The target is cellular retinoic acid-binding protein 1.

Target sequence: MRLRDTHSHQVSQNRSSQAVLQQEARGSLIVLTHLRGRKERAINMPASLCGTWDIISNVNFEGYMIALGIGPHIRKIAVKLKLRKVVEQHGDQFVIKTLSTFRNYSVSFRVDQEFEEFTQGLDSKHVKSLVSWKENKLVCEQIGEKKNRGWTHWIEDDKLHLELYCEGQLCTQVFKKNVSE

Starting binder sequence: MSEEEKIADELVEELREDFPINENEAEFLKDFILAYFEEGEEEFLIEIDDEFLDELEEYEEDDDEDTKEFIKTLKRKLKKYKKKVKKLRKKKK

In silico complex, binder last:
């Protein structure tokens, strides 16, 4: 499943967060706006979600798996795995892959367009998913059997942050960009 | 279906006789077993080797007895079945 090269639309939304920044008129936002005319604007643009990212923090992944209905035998194994995220974007379409030693999950979507998702290899449930931008955060609602299920990806301090939530459980993950390849 | 996959399926079904493993979990377990049979190397994504299995067997404060017994059984059967896989690989050479 390979999507090619309609990347500019979502990159433009990341840069369009400057219109959002001006809309918010916050202190840090005002500082960024002032720097635009001095060229530092391009240097200070929010980093893209795109890239290969290696996990460095994984808090309460067991609680999230419990909410998904995953039993203790599998949880005992799964909590010890390291994760890698690969994020690709072309236009308003994303492909997000989550990789481990022997299990991979991939989801592909168009922002603001509802889609059917099968969480194969996670809890293997059918959900109706919608991904949208909320400021600089990419937010997904996953509507199905489980309540309050979804996720949020964003960049903070050059790291990829992920919140996974389901039925009152919150897992927080932090990833560092893999650039040594 | 490869012979290694058949062996992994057999192991999964043996475990499911004694432990409550649903279909989704059985698929996870099969992939884990196959990763243990593979002798590949991973620098970041953690190799599934004997050291990994030893770490699984180490006690966690919240482990119940069923989970402890599952891990011990899994480790024992994995080592047994990997010998069978190695014999099959030697016959192919």
């Amino acid at each position: 499943m390979r999507l090619r090269d309609t990347h500019s639309h979502q990159v433009s939304q990341n840069r369009s967060s400057q219109a959002v920044l001006q809309q918010e008129a916050r202190g840090s936002l005002i500082v960024l706006t002032h720097l635009r005319g001095r060229k530092e604007r391009a240097i200070n643009m929010p980093a893209s979600l795109c890239g290969t990212w290696d996990i460095i923090s994984n808090v309460n992944f067991e609680g999230y798996m419990i909410a998904l209905g995953i039993g203790p035998h599998i949880r005992k194994i799964a909590v010890k795995l390291k994760l890698r995220k690969v994020v690709e974007q072309h236009g308003d379409q994303f492909v997000i892959k989550t990789l481990s030693t022997f299990r991979n999950y991939s989801v592909s979507f168009r922002v603001d367009q509802e889609f059917e998702e099968f969480t194969q290899g996670l809890d293997s449930k059918h959900v109706k998913s919608l991904v949208s931008w909320k400021e600089n955060k990419l937010v997904c609602e996953q509507i199905g059997e489980k309540k309050n299920r979804g996720w949020t990806h964003w960049i903070e301090d050059d790291k990829l942050h992920l919140e996974l939530y389901c039925e009152g459980q919150l897992c927080t993950q932090v990833f560092k960009k893999n650039v040594s390849e | 279906m490869s012979e290694e996959e058949k062996i992994a399926d057999e192991l999964v079904e043996e475990l499911r006789e004694d432990f409550p493993i649903n279909e989704n979990e059985a698929e996870f377990l099969k992939d884990f077993i196959l990763a243990y049979f593979e002798e590949g190397e991973e620098e970041f994504l953690i190799e599934i080797d004997d050291e990994f299995l030893d770490e699984l067997e180490e006690y966690e404060e919240d482990d119940d007895e069923d989970t402890k017994e599952f891990i011990k059984t899994l480790k024992r059967k994995l080592k047994k079945y990997k010998k069978k896989v190695k014999k099959l690989r030697k016959k192919k050479k």

Every structure and binding effect described here is a computational prediction, not a measurement.

## Candidate 1

The binder's loop residue Pro20 rests against target His73. True or false: with P20K, predicted binding is weaker than for the starting design, our first baseline.

False; it is about the same, and the baseline stays. Lysine only grazes His73, suggesting that proline's contact matters little.

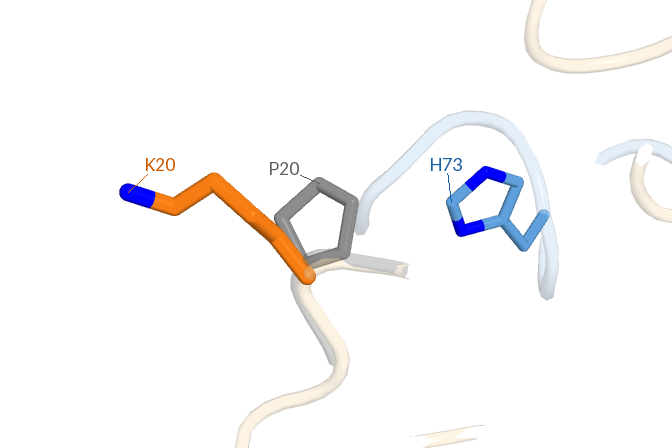
P20K beside target His73, with the old side chain gray, the new one orange and the target blue. Throughout, dashed lines are the polar contacts of just the one model drawn; a bond that most other predictions lack is treated as absent in the text.

## Candidate 2

Binder Glu43, in a loop, has no lasting hold on the target. Would you expect E43N to weaken or strengthen the binder's grip?

It strengthens the predicted grip and becomes the baseline. Asn43 merely brushes target Thr101, while binder Phe28 gains target Leu81 and binder Phe44 leaves target Asp54, Ile55 and Lys82. A shorter, uncharged residue may let the loop settle differently.

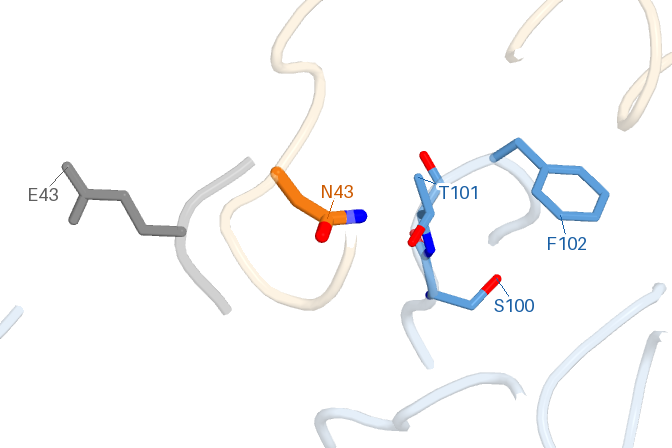
E43N near target Ser100, Thr101 and Phe102, with the old binder overlaid on the new pose.

## Candidate 3

Binder Ile21 touches target His73, Asn24 in helix 2 hydrogen-bonds to target Ser124 and the Leu122 backbone, and Phe44 is now disengaged. Does I21L+N24D+F44G weaken or strengthen predicted binding?

It strengthens it, and all three mutations join the baseline. Leu21 reaches target His73 and Ile74, Asp24 keeps only the Ser124 bond, and Gly44 skims target Arg84. Binder Asn43 now hydrogen-bonds to target Asn104 and the Arg84 backbone and touches Leu99. Glycine's flexibility may allow this, but no mutation can be credited alone.

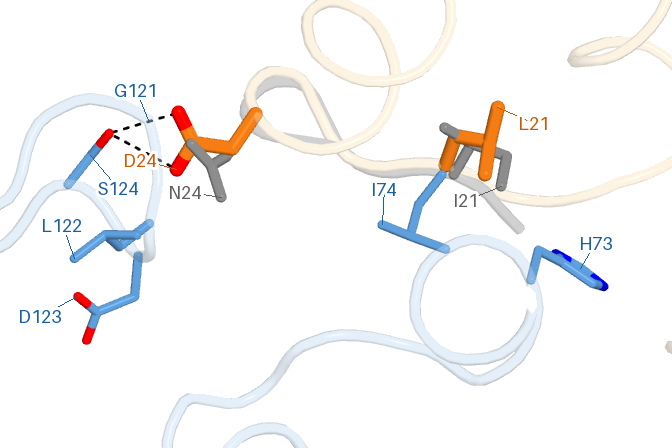
N24D and I21L with target His73, Ile74 and Gly121 through Ser124.

## Candidate 4

Binder Phe19 touches target His73; in helix 3, Phe52 meets target Lys80 and Leu81, and Leu56 meets Ile77 and Lys80. Weaker or stronger in the prediction: the binder with F19M+F52I+L56V?

Much weaker, so the baseline stands. Met19 keeps His73 and Val56 adds target Lys76, but Ile52 loses contact and binder Leu21 slips off the target. Shorter, beta-branched residues may fit helix 3 and its partner surface poorly.

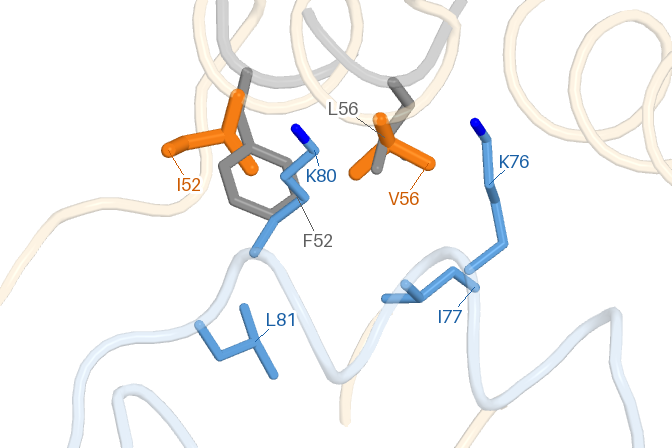
L56V and F52I facing target Lys76, Ile77, Lys80 and Leu81.

## Candidate 5

Binder Leu29 grazes target Ile74 and Ile77, Phe32 lies against Ile77 and Phe102, and Phe52 covers Lys80 and Leu81. Does L29M+F32Y+F52D strengthen or weaken the modelled complex?

It weakens it, and is dropped. Met29 sits closer to both isoleucines and Tyr32 keeps the same partners, but Asp52 holds nothing. Losing the ring beside nonpolar Leu81 plausibly outweighs any gain.

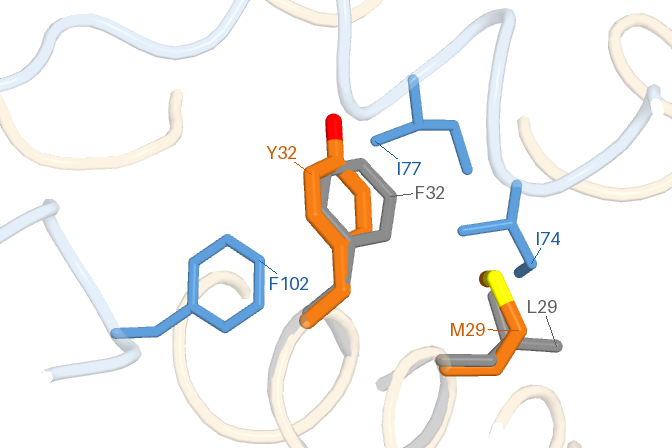
F32Y and L29M against target Ile74, Ile77 and Phe102.

## Candidate 6

The binder's loop residue Glu42 lightly touches target Ser100 and Thr101. True or false: with E42I, predicted binding falls below the baseline's.

False; it is essentially level, and the mutation is not kept. Ile42 settles against Thr101 while binder Asn43 loses target Leu99, perhaps an even trade.

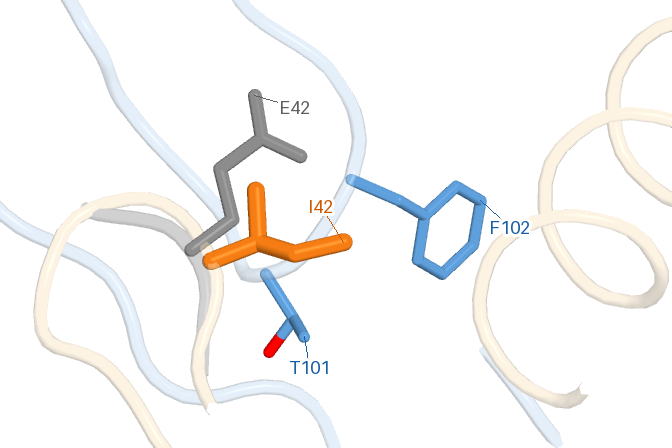
E42I beside target Thr101 and Phe102.

## Candidate 7

Binder Asp24 hydrogen-bonds to target Ser124. Would you expect D24Y to loosen or tighten the grip?

The computed grip loosens, so Asp24 stays. Tyrosine contacts target Ile70 and Leu122 and bonds to the Leu122 backbone, but gives up Ser124. This site seems to prefer a compact polar group to a large ring.

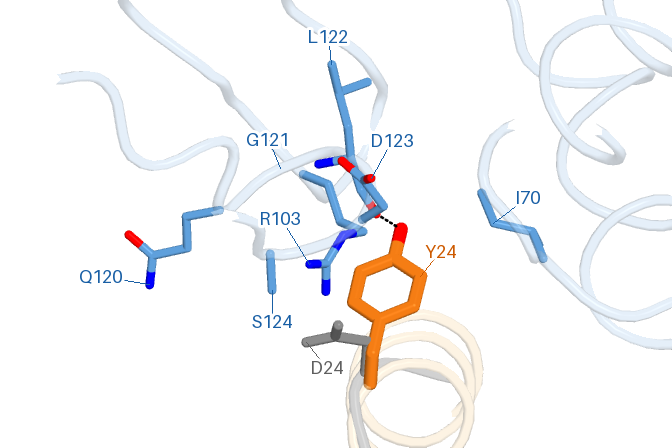
D24Y among target Ile70, Arg103 and Gln120 through Ser124.

## Candidate 8

Binder Phe70, in helix 4, leans on target His73. Does F70S weaken or strengthen predicted binding?

It weakens it, and Phe70 is retained. Ser70 and binder Glu25 both hydrogen-bond to His73, but binder Phe19, Leu21 and Asp24 lose their respective holds on target His73, Ile74 and Ser124. The new bonds apparently cannot replace the ring's broad support.

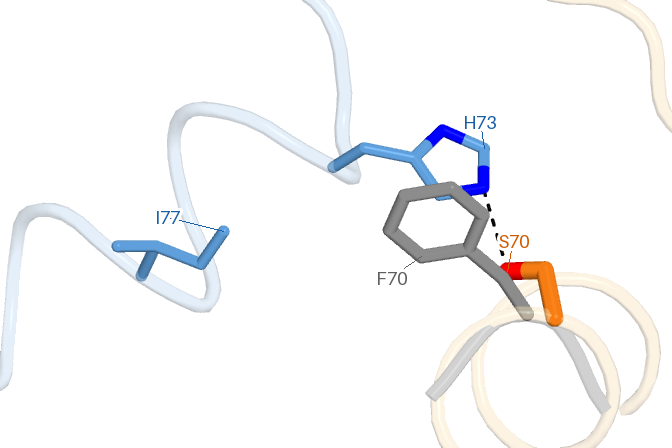
F70S near target His73 and Ile77.

## Candidate 9

Binder Glu25 bonds to the target's Gly71 backbone and touches Ile74, loop residue Ile48 meets target Thr101 and Phe102, and Phe70 meets His73. Weaker or stronger in the model: the binder with E25F+I48Y+F70I?

Far weaker, and it is discarded. No reliable bound arrangement emerges, so contacts cannot explain the result. Phenylalanine's side chain cannot form Glu25's hydrogen bond, and the added rings may crowd the interface.

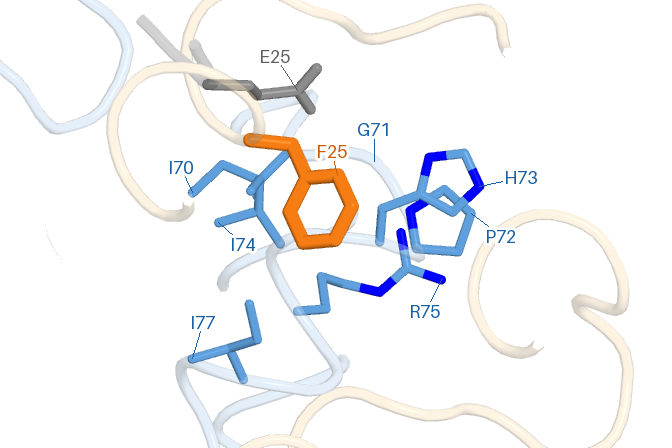
E25F overlaid on the earlier pose, near target Ile70 through Arg75 and Ile77.

## Candidate 10

In the binder's loops, Gly44 skims target Arg84, Ile48 contacts Thr101 and Phe102, and Glu60 brushes Lys76. Does G44L+I48S+E60P strengthen or weaken the predicted complex?

It weakens it, leaving the baseline in place. Leu44 still only skims Arg84, Ser48 and Pro60 are out of contact, and binder Asn43 loses target Arg84, Leu99 and Ser100. Both a stiffer loop and the missing isoleucine could contribute.

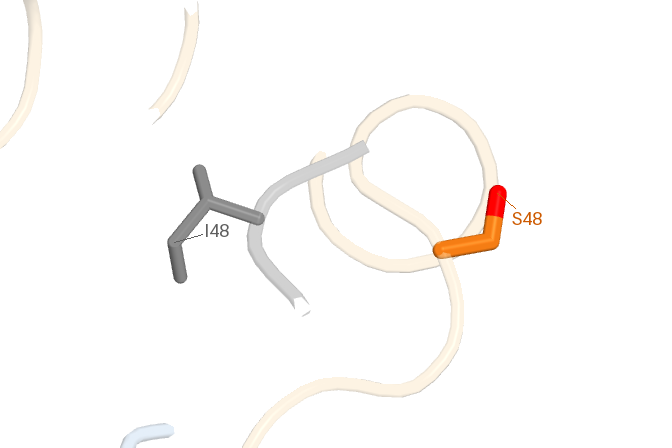
I48S, with the old binder overlaid on the new pose and no target residue near enough to draw.

## Candidate 11

Binder Asp24 bonds to target Ser124, while loop residues Asn22 and Tyr59 graze target Gly69 and Lys76, respectively. True or false: with N22S+D24N+Y59D, the binder is predicted to hold less well.

False; it holds about as well, and the baseline is unchanged. Ser22 disengages, Asn24 bonds to Ser124 and the Leu122 backbone, and Asp59 forms a salt bridge with target Lys80. These polar gains bring no net benefit, possibly because water competes for them.

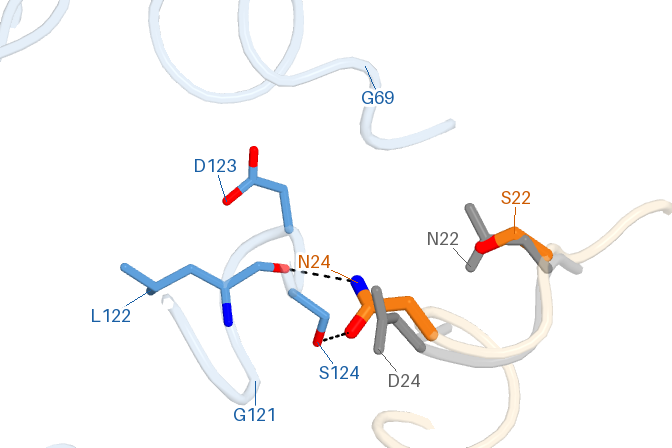
D24N and N22S with target Gly69 and Gly121 through Ser124.

## Candidate 12

Binder Asp24 bonds to target Ser124, Glu25 engages Gly71 and Ile74, and Ile48 meets Thr101 and Phe102. Would you expect D24Q+E25S+I48S to weaken or strengthen the grip?

The predicted grip is much weaker, and the candidate is set aside. Ser25 preserves the old contacts, but Gln24 trades Ser124 for target Asp123 and Lys125, and Ser48 detaches. Binder Phe28 also loses target Ile77, Leu81 and Phe102, suggesting that the nonpolar center has loosened.

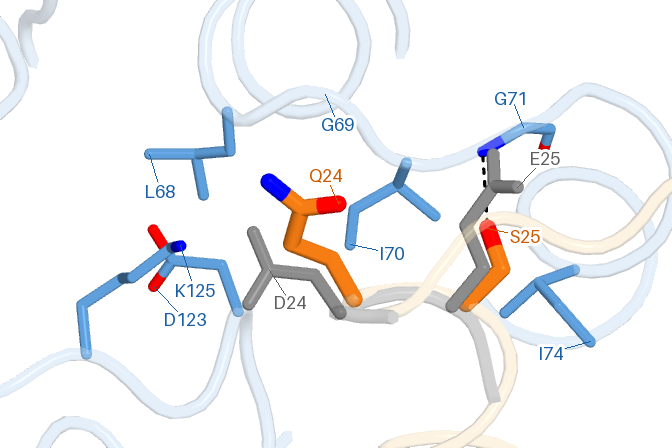
D24Q and E25S near target Gly71, Ile74, Asp123 and Lys125, with the old binder overlaid on the new pose.

## Candidate 13

The binder's loop residue Glu39 has no regular partner on the target. Does E39G weaken or strengthen computed binding?

Neither; it is steady, and the baseline keeps Glu39. Glycine also stays clear of the target, which probably explains the indifference.

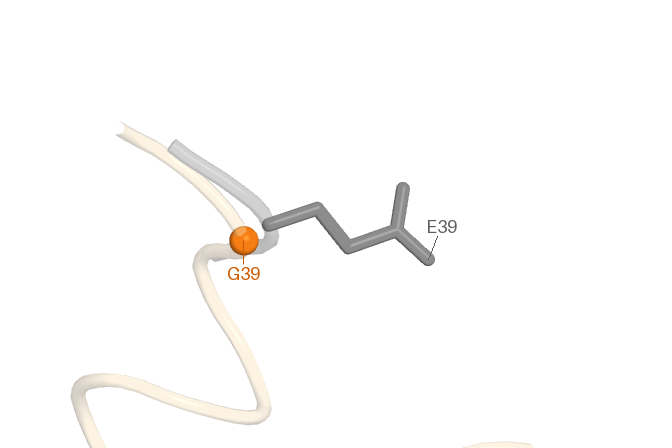
E39G, with no target residue close enough to show.

## Candidate 14

In binder helix 3, Glu55 grazes target Lys80 and Leu56 contacts Ile77 and Lys80; in helix 4, Leu74 brushes Ile77. Weaker or stronger, as modelled: the binder with E55R+L56D+L74F?

Much weaker, so none is kept. Arg55 makes a backbone hydrogen bond with Lys80 and Phe74 presses on Ile77, but Asp56 loses Ile77 and scarcely reaches Lys80. Putting a charge in place of nonpolar cover is a likely cost, though it is not tested alone.

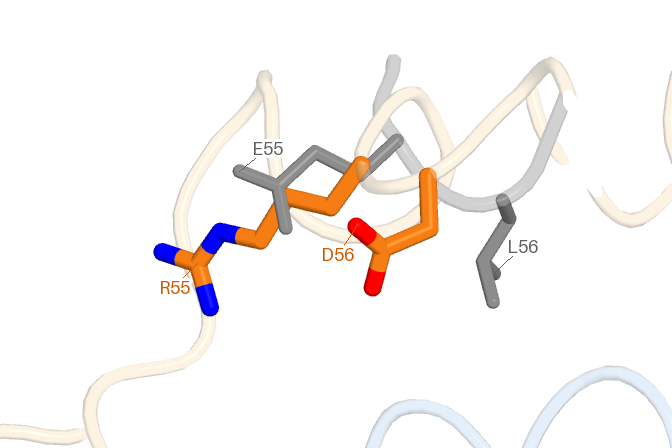
L56D and E55R, with the old binder overlaid on the new pose and no target residue within drawing range.

## Candidate 15

Binder Phe32 contacts target Ile77 and Phe102, while Asp63 forms a salt bridge with target Lys76, which binder Ile71 also touches. Does F32E+D63E+I71W strengthen or weaken the predicted complex?

It weakens it greatly, and the baseline holds. The model finds no trustworthy placement, leaving the cause uncertain. Glutamate at 32 would face a greasy patch, and tryptophan may be too bulky at 71.

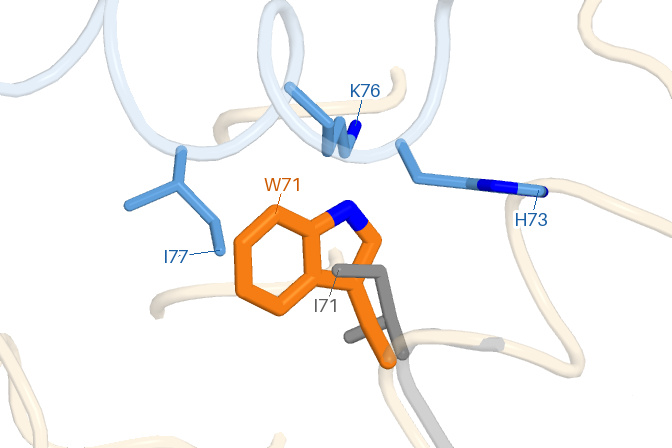
I71W overlaid on the earlier pose, beside target His73, Lys76 and Ile77.

## Candidate 16

Binder Pro20 now only grazes target His73, Asp24 bonds to Ser124, and Ala35 in helix 2 touches Phe102. True or false: with P20T+D24T+A35W, predicted binding drops below the baseline's.

True, so the mutations are dropped. Thr20 makes a backbone bond with His73, but Thr24 loses the Ser124 bond. Trp35 engages target Thr101 and Phe102, while binder Ile46 loses its bond to Thr101 and Ile48 leaves Phe102. The large ring may displace that loop.

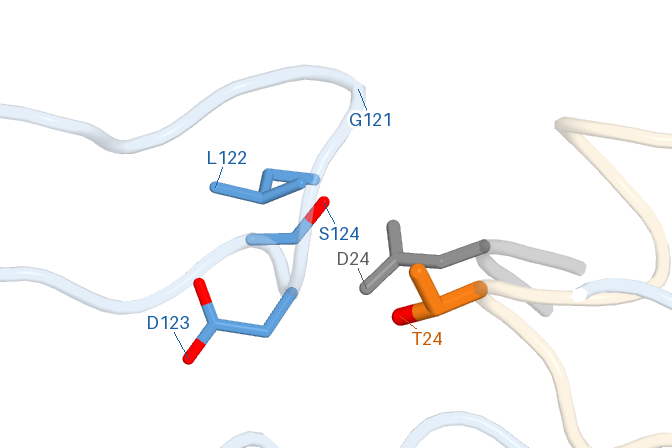
D24T beside target Gly121 through Ser124.

## Candidate 17

Binder Asp24 bonds to target Ser124, Asn43 engages Arg84, Leu99, Ser100 and Asn104, and Phe52 covers Lys80 and Leu81. Would you expect D24N+N43E+F52A to weaken or strengthen the grip?

The modelled grip weakens, and the baseline remains. Asn24 keeps Ser124 and adds the Leu122 backbone, but Glu43 and Ala52 both lose contact. Since Asn24 is tolerated in candidate 11, the other two mutations are the likelier causes.

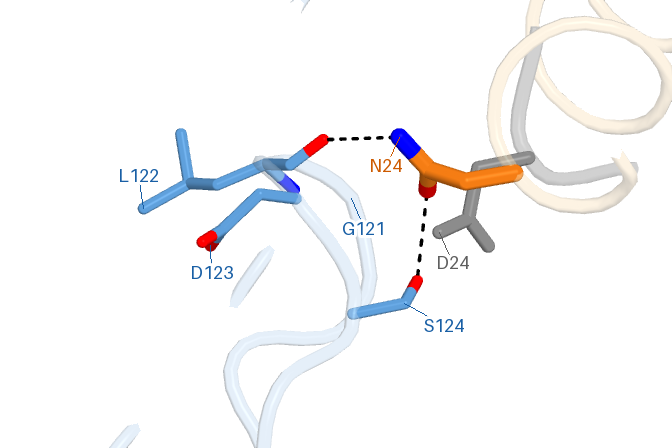
D24N next to target Gly121 through Ser124.

## What the target wants

The best design overall is candidate 3, carrying I21L+N24D+E43N+F44G. It has a confidently modelled interface and is predicted to bind better than the start.

Final sequence: MSEEEKIADELVEELREDFPLNEDEAEFLKDFILAYFEEGEENGLIEIDDEFLDELEEYEEDDDEDTKEFIKTLKRKLKKYKKKVKKLRKKKK

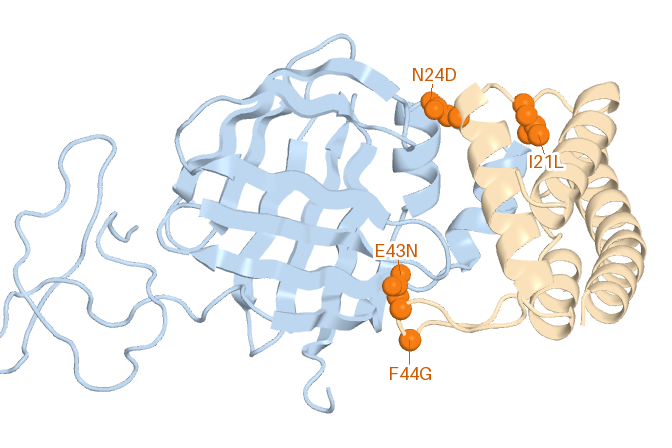
The whole final complex, with the target pale blue, the binder pale orange and the side chains that differ from the start as orange spheres.

The predictions favor nonpolar cover for target Ile74, Ile77, Leu81 and Phe102. Binder Phe28, never itself mutated, spans this patch, flanked by Leu21, Phe32, Ala35, Ile48, Phe52 and Leu56. Every candidate replacing Ile48, Phe52 or Leu56 fares worse, though always with other mutations present. Against target His73, binder Phe70 is preferred to serine.

Around that patch, the models favor compact polar residues: Asp or Asn at binder position 24 for target Ser124, and Asn43, followed by flexible Gly44, for the target strands bearing Arg84 and Asn104. Binder Glu25 bonds to the target's Gly71 backbone, and Asp31 and Asp63 pair with target Arg103 and Lys76. Binder positions 20, 39 and 42 tolerate the single changes tried.

The predictions argue against small or charged replacements for the nonpolar contacts, against bulk at binder position 24 and probably 35, and against assuming that an extra hydrogen bond or salt bridge will repay lost packing.